# A nanobody against a bacterial disulfide isomerase

The target, a disulfide isomerase/thiol-disulfide oxidase from Gammaproteobacteria (possibly a single domain): MWQKMEKASWILDGKKDAPVVLYVFADPFCPYCKQFWQQARPWVESGKVQLRTLLVGVIKPESPATAAAILAAKDPAKTWHDYEASAGKMKLEVPAFIPRRR

The starting nanobody: QVQLVESGGGLVQAGGSLRLSCAVSGRTSSTTNVGWFRQAPGKEREFVATIFWSFGIPLYADSVKGRFTISRDTAKNMVFLQMNSLKIEDTALYYCAVILEGSKSSSDIEKYYAYWGQGTQVTVSS

Predicted starting complex, target first:
């Protein structure tokens, strides 16, 4: 499991050298994911925890396209951070195609 | 206003167990982390464990991993610290503390914890 998650496409939130690594599955429309993201800020900002976020698209019909838009951004980590900091109210440019196949 | 009351401290022989409780009254959605810190005489207060309220995810200090378990009861607004395989070095005053949303950034995680209980004494004898 751990090795498969390390190879998956995840977004870094925090410092690469933070000693505690948490893998988090997150849907852009998941309210509990946003609550956890907010709760983790002190630990991420203090440099103790890094979050490795695996975006999924399961909660709403818009979830896959929204996740794809975040992953396709010039800086996916910054885009995800800004999206969660806005409580999901930030508007995203949806790409002309969905880069993920299968 | 958030108020924290610890209980469950006491005297225990090395190798024994205790369970600490923290009643968190006045908890709001801004209460994000509930944790335990401890301070031995003549030493600085140190982090023991915290639990993220959403999903109940725990984090532990290296010195207590595998021996201590933090948990929460969302219906009762309580946090527990189960302490097994206690060592003389675990003797300390144990504080329950909470992080509220909106704390200023710091490299010191302890500074994010805004409200603190009065503490409960744990004494481990040989």
């Amino acid at each position: 499991m751990w090795q498969k998650m390390e190879k998956a496409s995840w977004i870094l939130d925090g410092k690469k050298d933070a000693p505690v690594v948490l893998y988090v599955f997150a849907d852009p429309f998941c309210p509990y994911c946003k609550q956890f993201w907010q709760q983790a800020r002190p630990w991420v900002e203090s440099g103790k925890v890094q979050l490795r976020t695996l975006l999924v698209g399961v909660i709403k019909p818009e979830s896959p396209a929204t996740a794809a838009a975040i992953l396709a951004a010039k800086d996916p980590a910054k885009t995800w951070h800004d999206y969660e900091a806005s409580a999901g109210k930030m508007k995203l440019e949806v790409p002309a195609f969905i880069p993920r196949r299968r | 206003q958030v108020q924290l009351v610890e209980s469950g401290g006491g005297l225990v022989q090395a190798g024994g167990s205790l369970r600490l409780s923290c009643a968190v009254s006045g908890r709001t959605s801004s209460t994000t982390n509930v944790g335990w810190f401890r301070q031995a005489p003549g030493k600085e207060r140190e982090f023991v464990a915290t639990i993220f309220w959403s999903f109940g995810i725990p984090l532990y200090a290296d010195s207590v991993k595998g021996r201590f378990t933090i948990s929460r009861d969302t219906a009762k607004n309580m946090v527990f610290l189960q302490m097994n395989s206690l060592k003389i070095e675990d003797t300390a005053l144990y504080y329950c503390a909470v992080i509220l949303e909106g704390s200023k950034s710091s490299s010191d995680i302890e500074k994010y914890y805004a409200y603190w209980g009065q503490g409960t004494q744990v004494t481990v004898s040989s």

The target's site includes helical residues from Tyr32 to Ser46, strand residues such as Val20, Leu22 and Val24, and the loop residue Lys48. Numbering is sequential along each chain, without an antibody scheme. Nothing here has been made or tested; structures and binding effects alike are computed.

Every mutation is in the binder, and each variant is compared with its parent, the best design so far.

## The CDR3 edge

Problem: What is p.Tyr112Pro likely to do to binding?

Solution: It is predicted to diminish it greatly. Tyr112 rests on target Pro42 and hydrogen-bonds to target Glu45, whereas the variant has no reliable pose. Proline offers neither the aromatic face nor the hydroxyl, and may distort the loop.

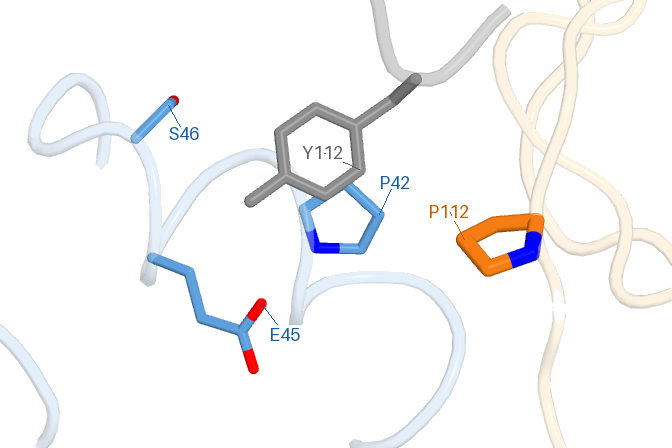
Binder p.Tyr112Pro overlaid on the parent's pose near target Pro42, Glu45 and Ser46, with the old side chain gray, the new one orange and target residues blue. Dashes in these pictures mark polar contacts in a single prediction; only those that persist from model to model count as bonds in the text.

Problem: Does p.Ser106Asn hurt binding?

Solution: Yes, predicted binding suffers badly. Ser106 only grazes target Glu45 and Ser46, yet with asparagine the binder cannot be placed confidently. Such faint contacts do not explain the loss.

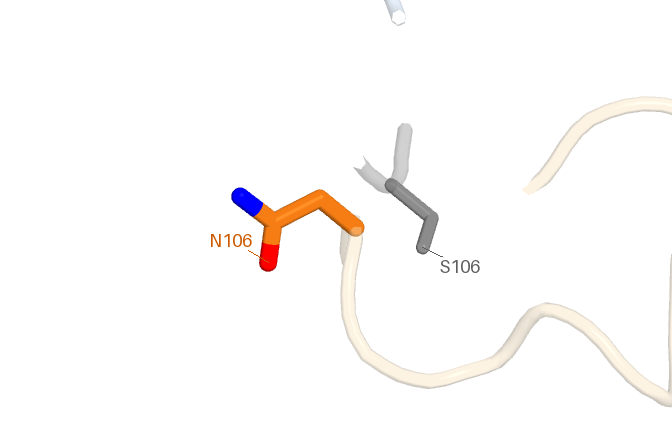
Binder p.Ser106Asn overlaid on the parent's pose, with no target residue near enough to draw.

## CDR2 facing Phe36 and Trp43

Problem: Do p.Phe52Gln and p.Ser106Gly together leave binding better or worse?

Solution: Far worse, by prediction. Phe52 lies against target Phe36, Gln39, Ala40 and Trp43, while Ser106 is peripheral. The variant finds no dependable pose. Polar glutamine seems ill suited to this largely hydrophobic patch, but glycine's part cannot be separated out.

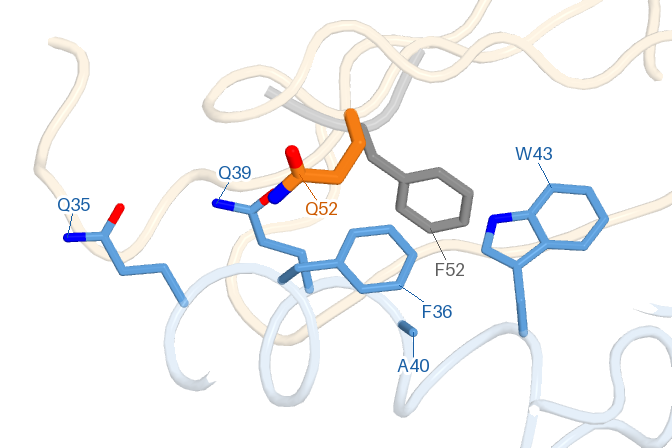
Binder p.Phe52Gln overlaid on the parent's pose among target Phe36, Gln39, Ala40 and Trp43.

Problem: Is p.Ile57Lys a gain or a loss?

Solution: A large predicted loss. Ile57 packs against target Phe36, and with lysine no convincing complex emerges. A charge is probably costly on this nonpolar surface.

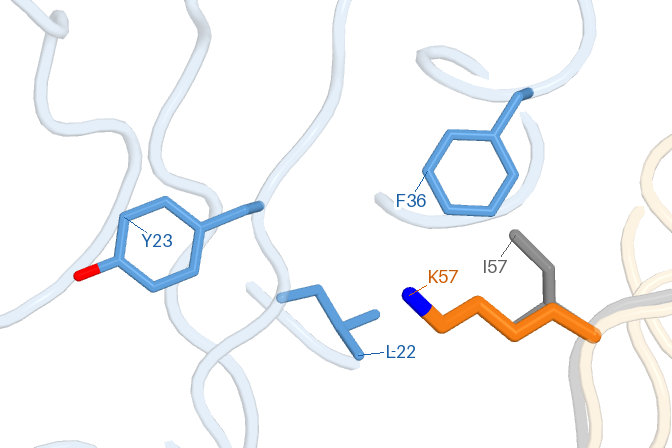
Binder p.Ile57Lys overlaid on the parent's pose near target Leu22, Tyr23 and Phe36.

Problem: How would you rate p.Phe52Pro?

Solution: Very harmful to predicted binding. The ring spanning target Phe36 to Trp43 is gone, and the pose becomes uncertain. Here position 52 changes alone, though proline could be disturbing the backbone as well as the packing.

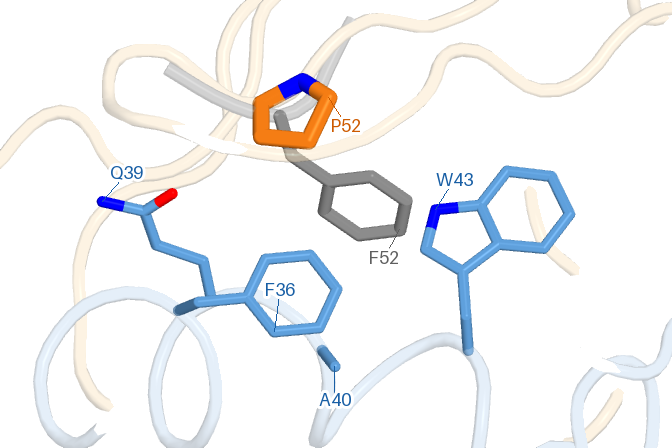
Binder p.Phe52Pro overlaid on the parent's pose beside target Phe36, Gln39, Ala40 and Trp43.

Problem: What are p.Phe52Gly and p.Tyr113Ser likely to do together?

Solution: They are expected to weaken binding sharply. Glycine removes the side chain that fills the patch between target Phe36 and Trp43, and serine replaces a CDR3 tyrosine that brushes Trp43. No trustworthy pose remains. Losing Phe52 is the likelier cause, but neither mutation is isolated.

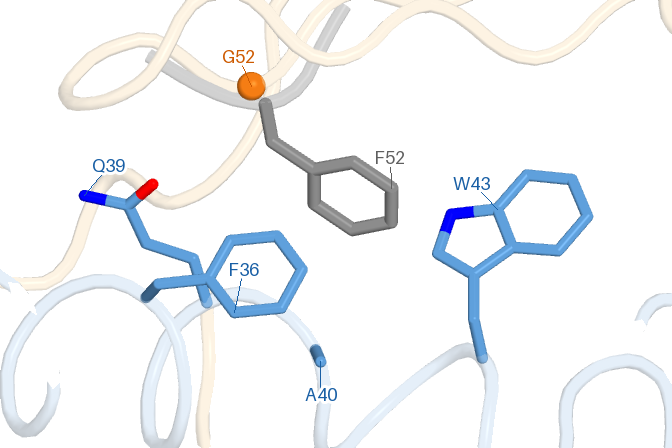
Binder p.Phe52Gly overlaid on the parent's pose facing target Phe36, Gln39, Ala40 and Trp43.

Problem: Does p.Leu59Thr cost the binder anything?

Solution: Yes, predicted binding falls steeply. Leu59 leans on target Trp43, while the threonine variant has no settled pose. Threonine is both shorter and more polar, and either difference could matter.

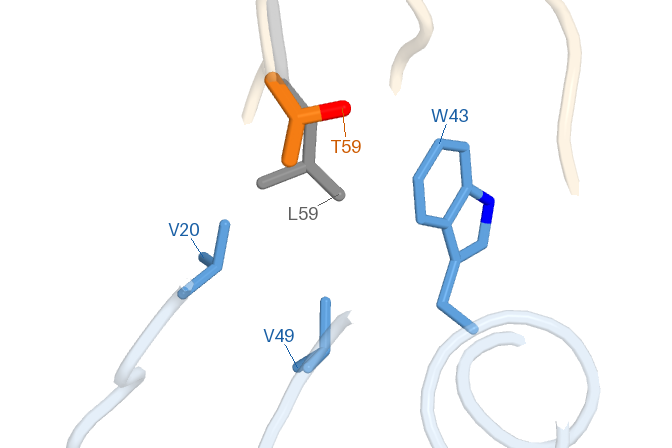
Binder p.Leu59Thr overlaid on the parent's pose near target Val20, Trp43 and Val49.

## CDR2 along Tyr32 to Gln39

Problem: Does p.Phe55Met leave binding better or worse?

Solution: Better, by prediction. Met55 covers target Tyr32 and Phe36 just as phenylalanine does, and its flexible, nonpolar chain may fit them more comfortably. Elsewhere, target Trp43 trades a hydrogen bond with binder Asn33 for one with binder Tyr113. This variant becomes the parent.

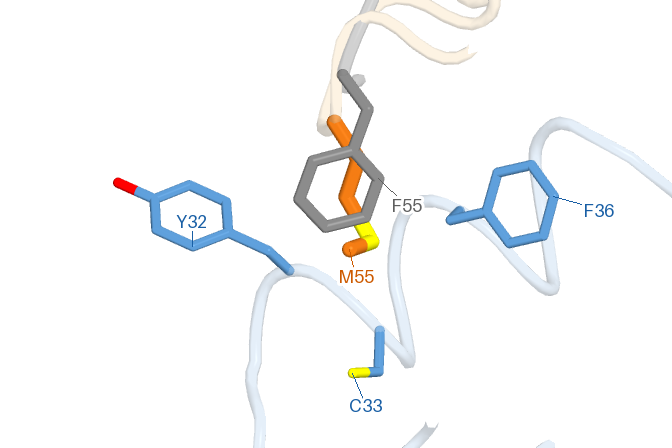
Binder p.Phe55Met against target Tyr32, Cys33 and Phe36.

Problem: Is p.Phe52Leu with p.Trp53Thr a gain or a loss?

Solution: A heavy loss in modelled binding. Leu52 still touches target Phe36 and Gln39 but no longer Ala40 or Trp43. Thr53 keeps the backbone hydrogen bond to Gln39 and adds another, and the binder's Ser30 backbone also bonds to Gln39.

Meanwhile binder Thr32 leaves Gln39, Leu59 loses the parent's contact with target Leu22, and Tyr113 loses its bond to Trp43. The added hydrogen bonds apparently cannot repay the lost packing, although either mutation may be responsible.

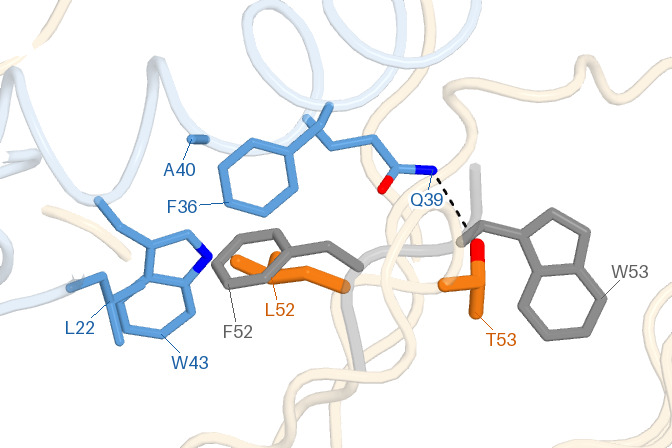
Binder p.Phe52Leu and p.Trp53Thr with target Leu22, Phe36, Gln39, Ala40 and Trp43.

Problem: How does p.Ser54Pro rate?

Solution: Severely harmful, the prediction says. In the parent, Ser54 hydrogen-bonds to the backbone of target Tyr32 and Phe36, touches Gln35, and bonds to Gln39 through both backbone and side chain. The variant has no credible pose, plausibly because proline lacks both the hydroxyl and the backbone NH.

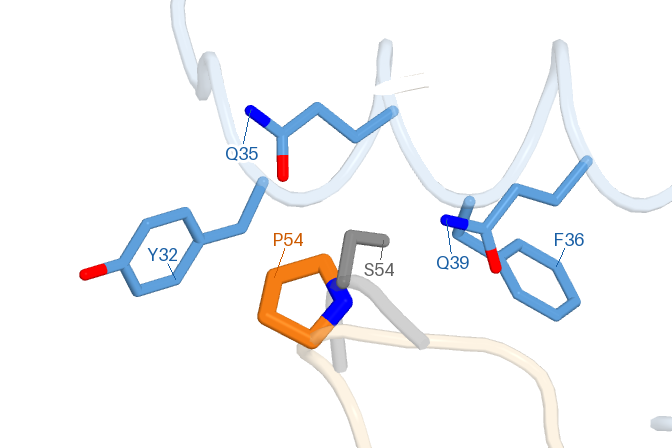
Binder p.Ser54Pro beside target Tyr32, Gln35, Phe36 and Gln39.

## Between the helical face and the strands

Problem: What is p.Ile57Leu likely to do to binding?

Solution: It is predicted to diminish it. Both isomers pack against target Phe36, so the contacts do not account for the difference. Isoleucine's branch near the backbone may give a better fit.

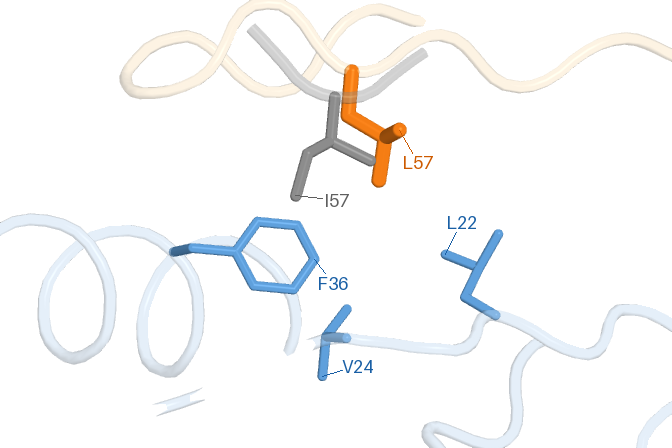
Binder p.Ile57Leu near target Leu22, Val24 and Phe36.

Problem: Does p.Asn33Ser in CDR1, combined with p.Met55Phe, hurt binding?

Solution: Yes, computed binding declines. Asn33 hydrogen-bonds to the backbone of target Gln39, whereas the shorter serine only skims Gln39 and Trp43. Phe55 adds target Cys33 to its contacts with Tyr32 and Phe36, and binder Ile57 reaches target Leu22, but Tyr113 loses its bond to Trp43. The decline agrees with the earlier preference for Met55, leaving serine's share unknown.

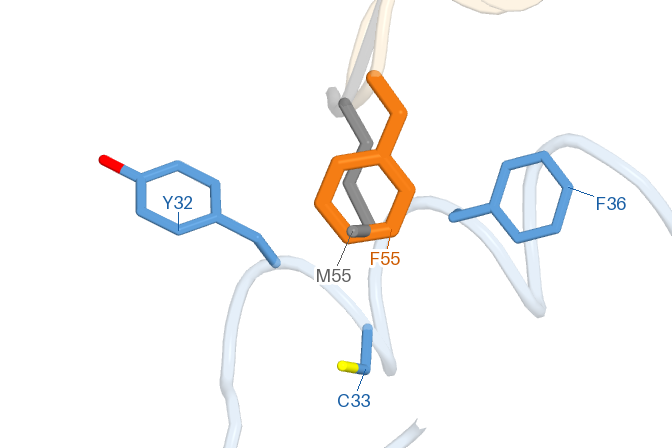
Binder p.Met55Phe against target Tyr32, Cys33 and Phe36.

Problem: Is binding better or worse with p.Leu59Val?

Solution: It is predicted to be better. Leu59 touches target Leu22 and Trp43; Val59 touches Val20 and Trp43, and binder Ile57 takes over Leu22. Valine is close to threonine in shape, which suggests that polarity was threonine's trouble, although the parents differ. This variant becomes the parent, carrying Met55 and Val59.

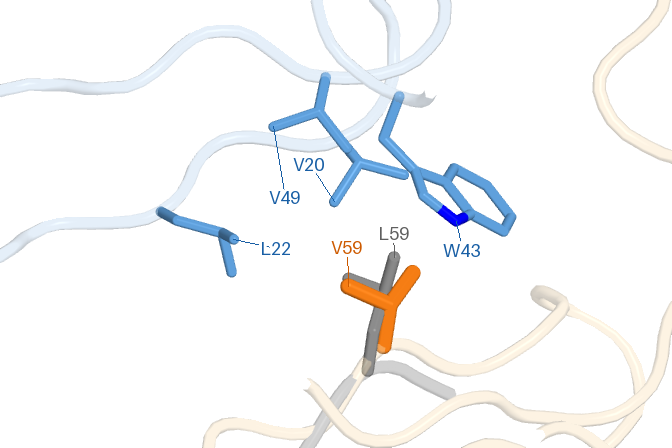
Binder p.Leu59Val among target Val20, Leu22, Trp43 and Val49.

## CDR3 around Pro42 and Ser46

Problem: Is p.Ser107Asp a gain or a loss?

Solution: Seemingly neither; predicted binding is about equal. Serine and aspartate both make only glancing contact with target Ser46, so the new charge probably stays in solvent. The parent is retained.

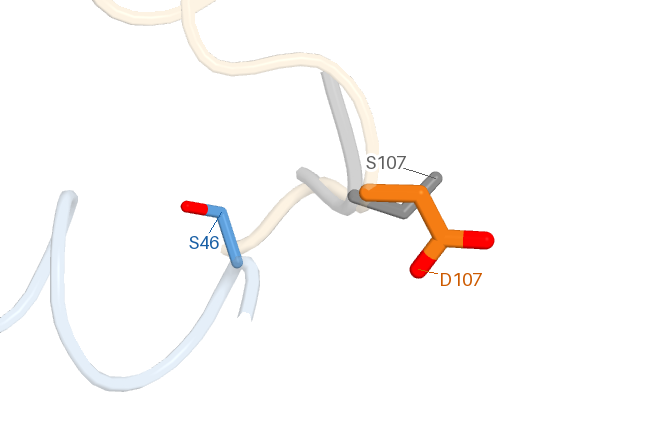
Binder p.Ser107Asp near target Ser46.

Problem: How would you rate p.Ile99Ala together with p.Ser103Thr?

Solution: Beneficial for predicted binding. Ile99 packs against target Pro42, but Ala99 has no lasting contact. Thr103 just reaches Pro42, where serine has no steady partner.

Other binder residues shift: Ser105 meets target Pro42, Met55 meets Cys33, and Ile57 meets Val24. Ile109 leaves Pro42, and the hydrogen bonds from Asn33 to Gln39 and from Tyr113 to Trp43 disappear. The binder may be settling into a better fit, but neither mutation can be credited alone. Both are carried into the new parent.

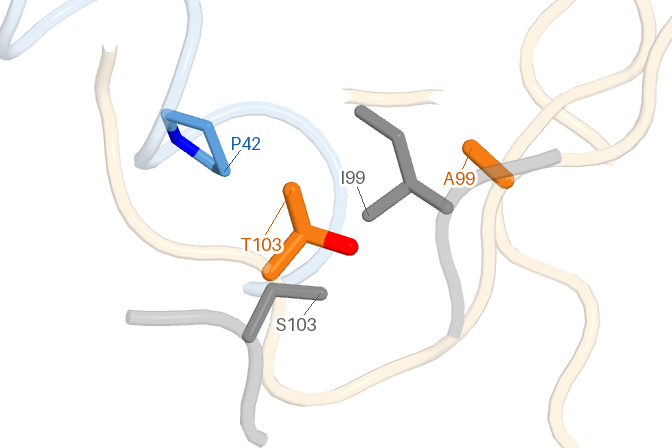
Binder p.Ile99Ala and p.Ser103Thr around target Pro42.

Problem: What are p.Ser54Pro and p.Tyr112Asp likely to do together?

Solution: They are expected to diminish binding drastically. Ser54 holds its hydrogen bonds to target Tyr32, Phe36 and Gln39. In this parent, Tyr112 packs against target Pro42 and Trp43 and bonds to Ser46, Lys48 and the Pro42 backbone. With both replaced, no reliable pose is found. Proline at 54 is very damaging alone in an earlier parent, so aspartate's own effect stays unresolved.

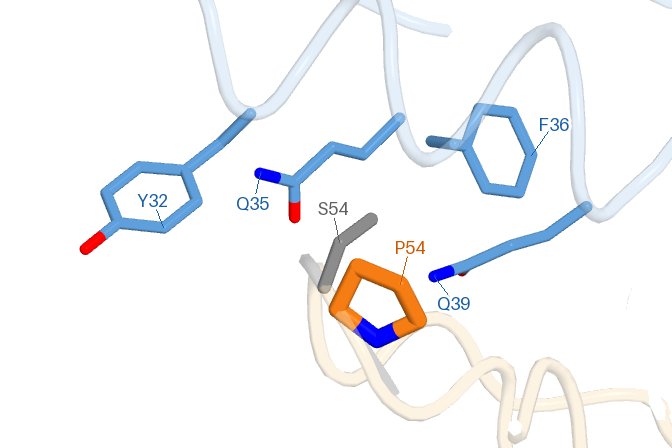
Binder p.Ser54Pro overlaid on the parent's pose along target Tyr32, Gln35, Phe36 and Gln39.

## The whole interface

The best design carries p.Phe55Met, p.Leu59Val, p.Ile99Ala and p.Ser103Thr. It is predicted to bind far better than the starting nanobody, with a confidently modelled interface.

Its sequence: QVQLVESGGGLVQAGGSLRLSCAVSGRTSSTTNVGWFRQAPGKEREFVATIFWSMGIPVYADSVKGRFTISRDTAKNMVFLQMNSLKIEDTALYYCAVALEGTKSSSDIEKYYAYWGQGTQVTVSS

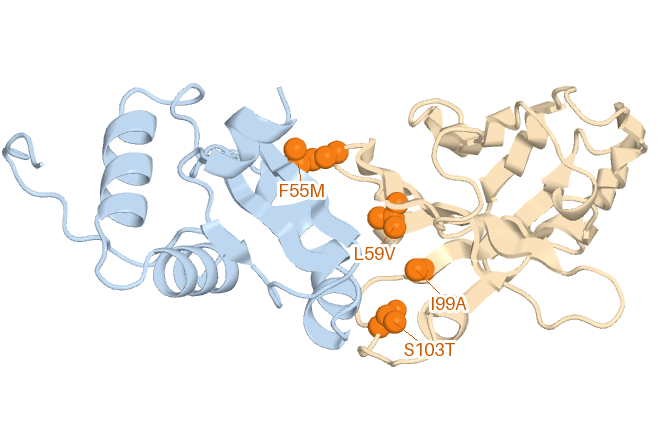
The final complex, with the target pale blue, the binder pale orange and the side chains that differ from the start as orange spheres.

The predictions favor a nonpolar CDR2 surface built around binder Phe52, which spans target Phe36, Gln39, Ala40 and Trp43. Every variant replacing it fares far worse, though only proline is tried alone. Around it they favor flexible Met55 on target Tyr32, Cys33 and Phe36, branched Ile57 on Leu22, Val24 and Phe36, and compact Val59 on Val20 and Leu22.

They also favor keeping binder Ser54, a small hydrogen-bonding residue against the helix, and Tyr112, whose ring and polar groups engage target Pro42, Trp43, Ser46 and Lys48. In CDR3, Ala99 and Thr103 are favored as a pair, and position 107 tolerates aspartate.

The predictions disfavor proline at binder positions 52, 54 and 112, lysine or even leucine at 57, threonine at 59, and asparagine at 106, despite that position's faint contacts at the start.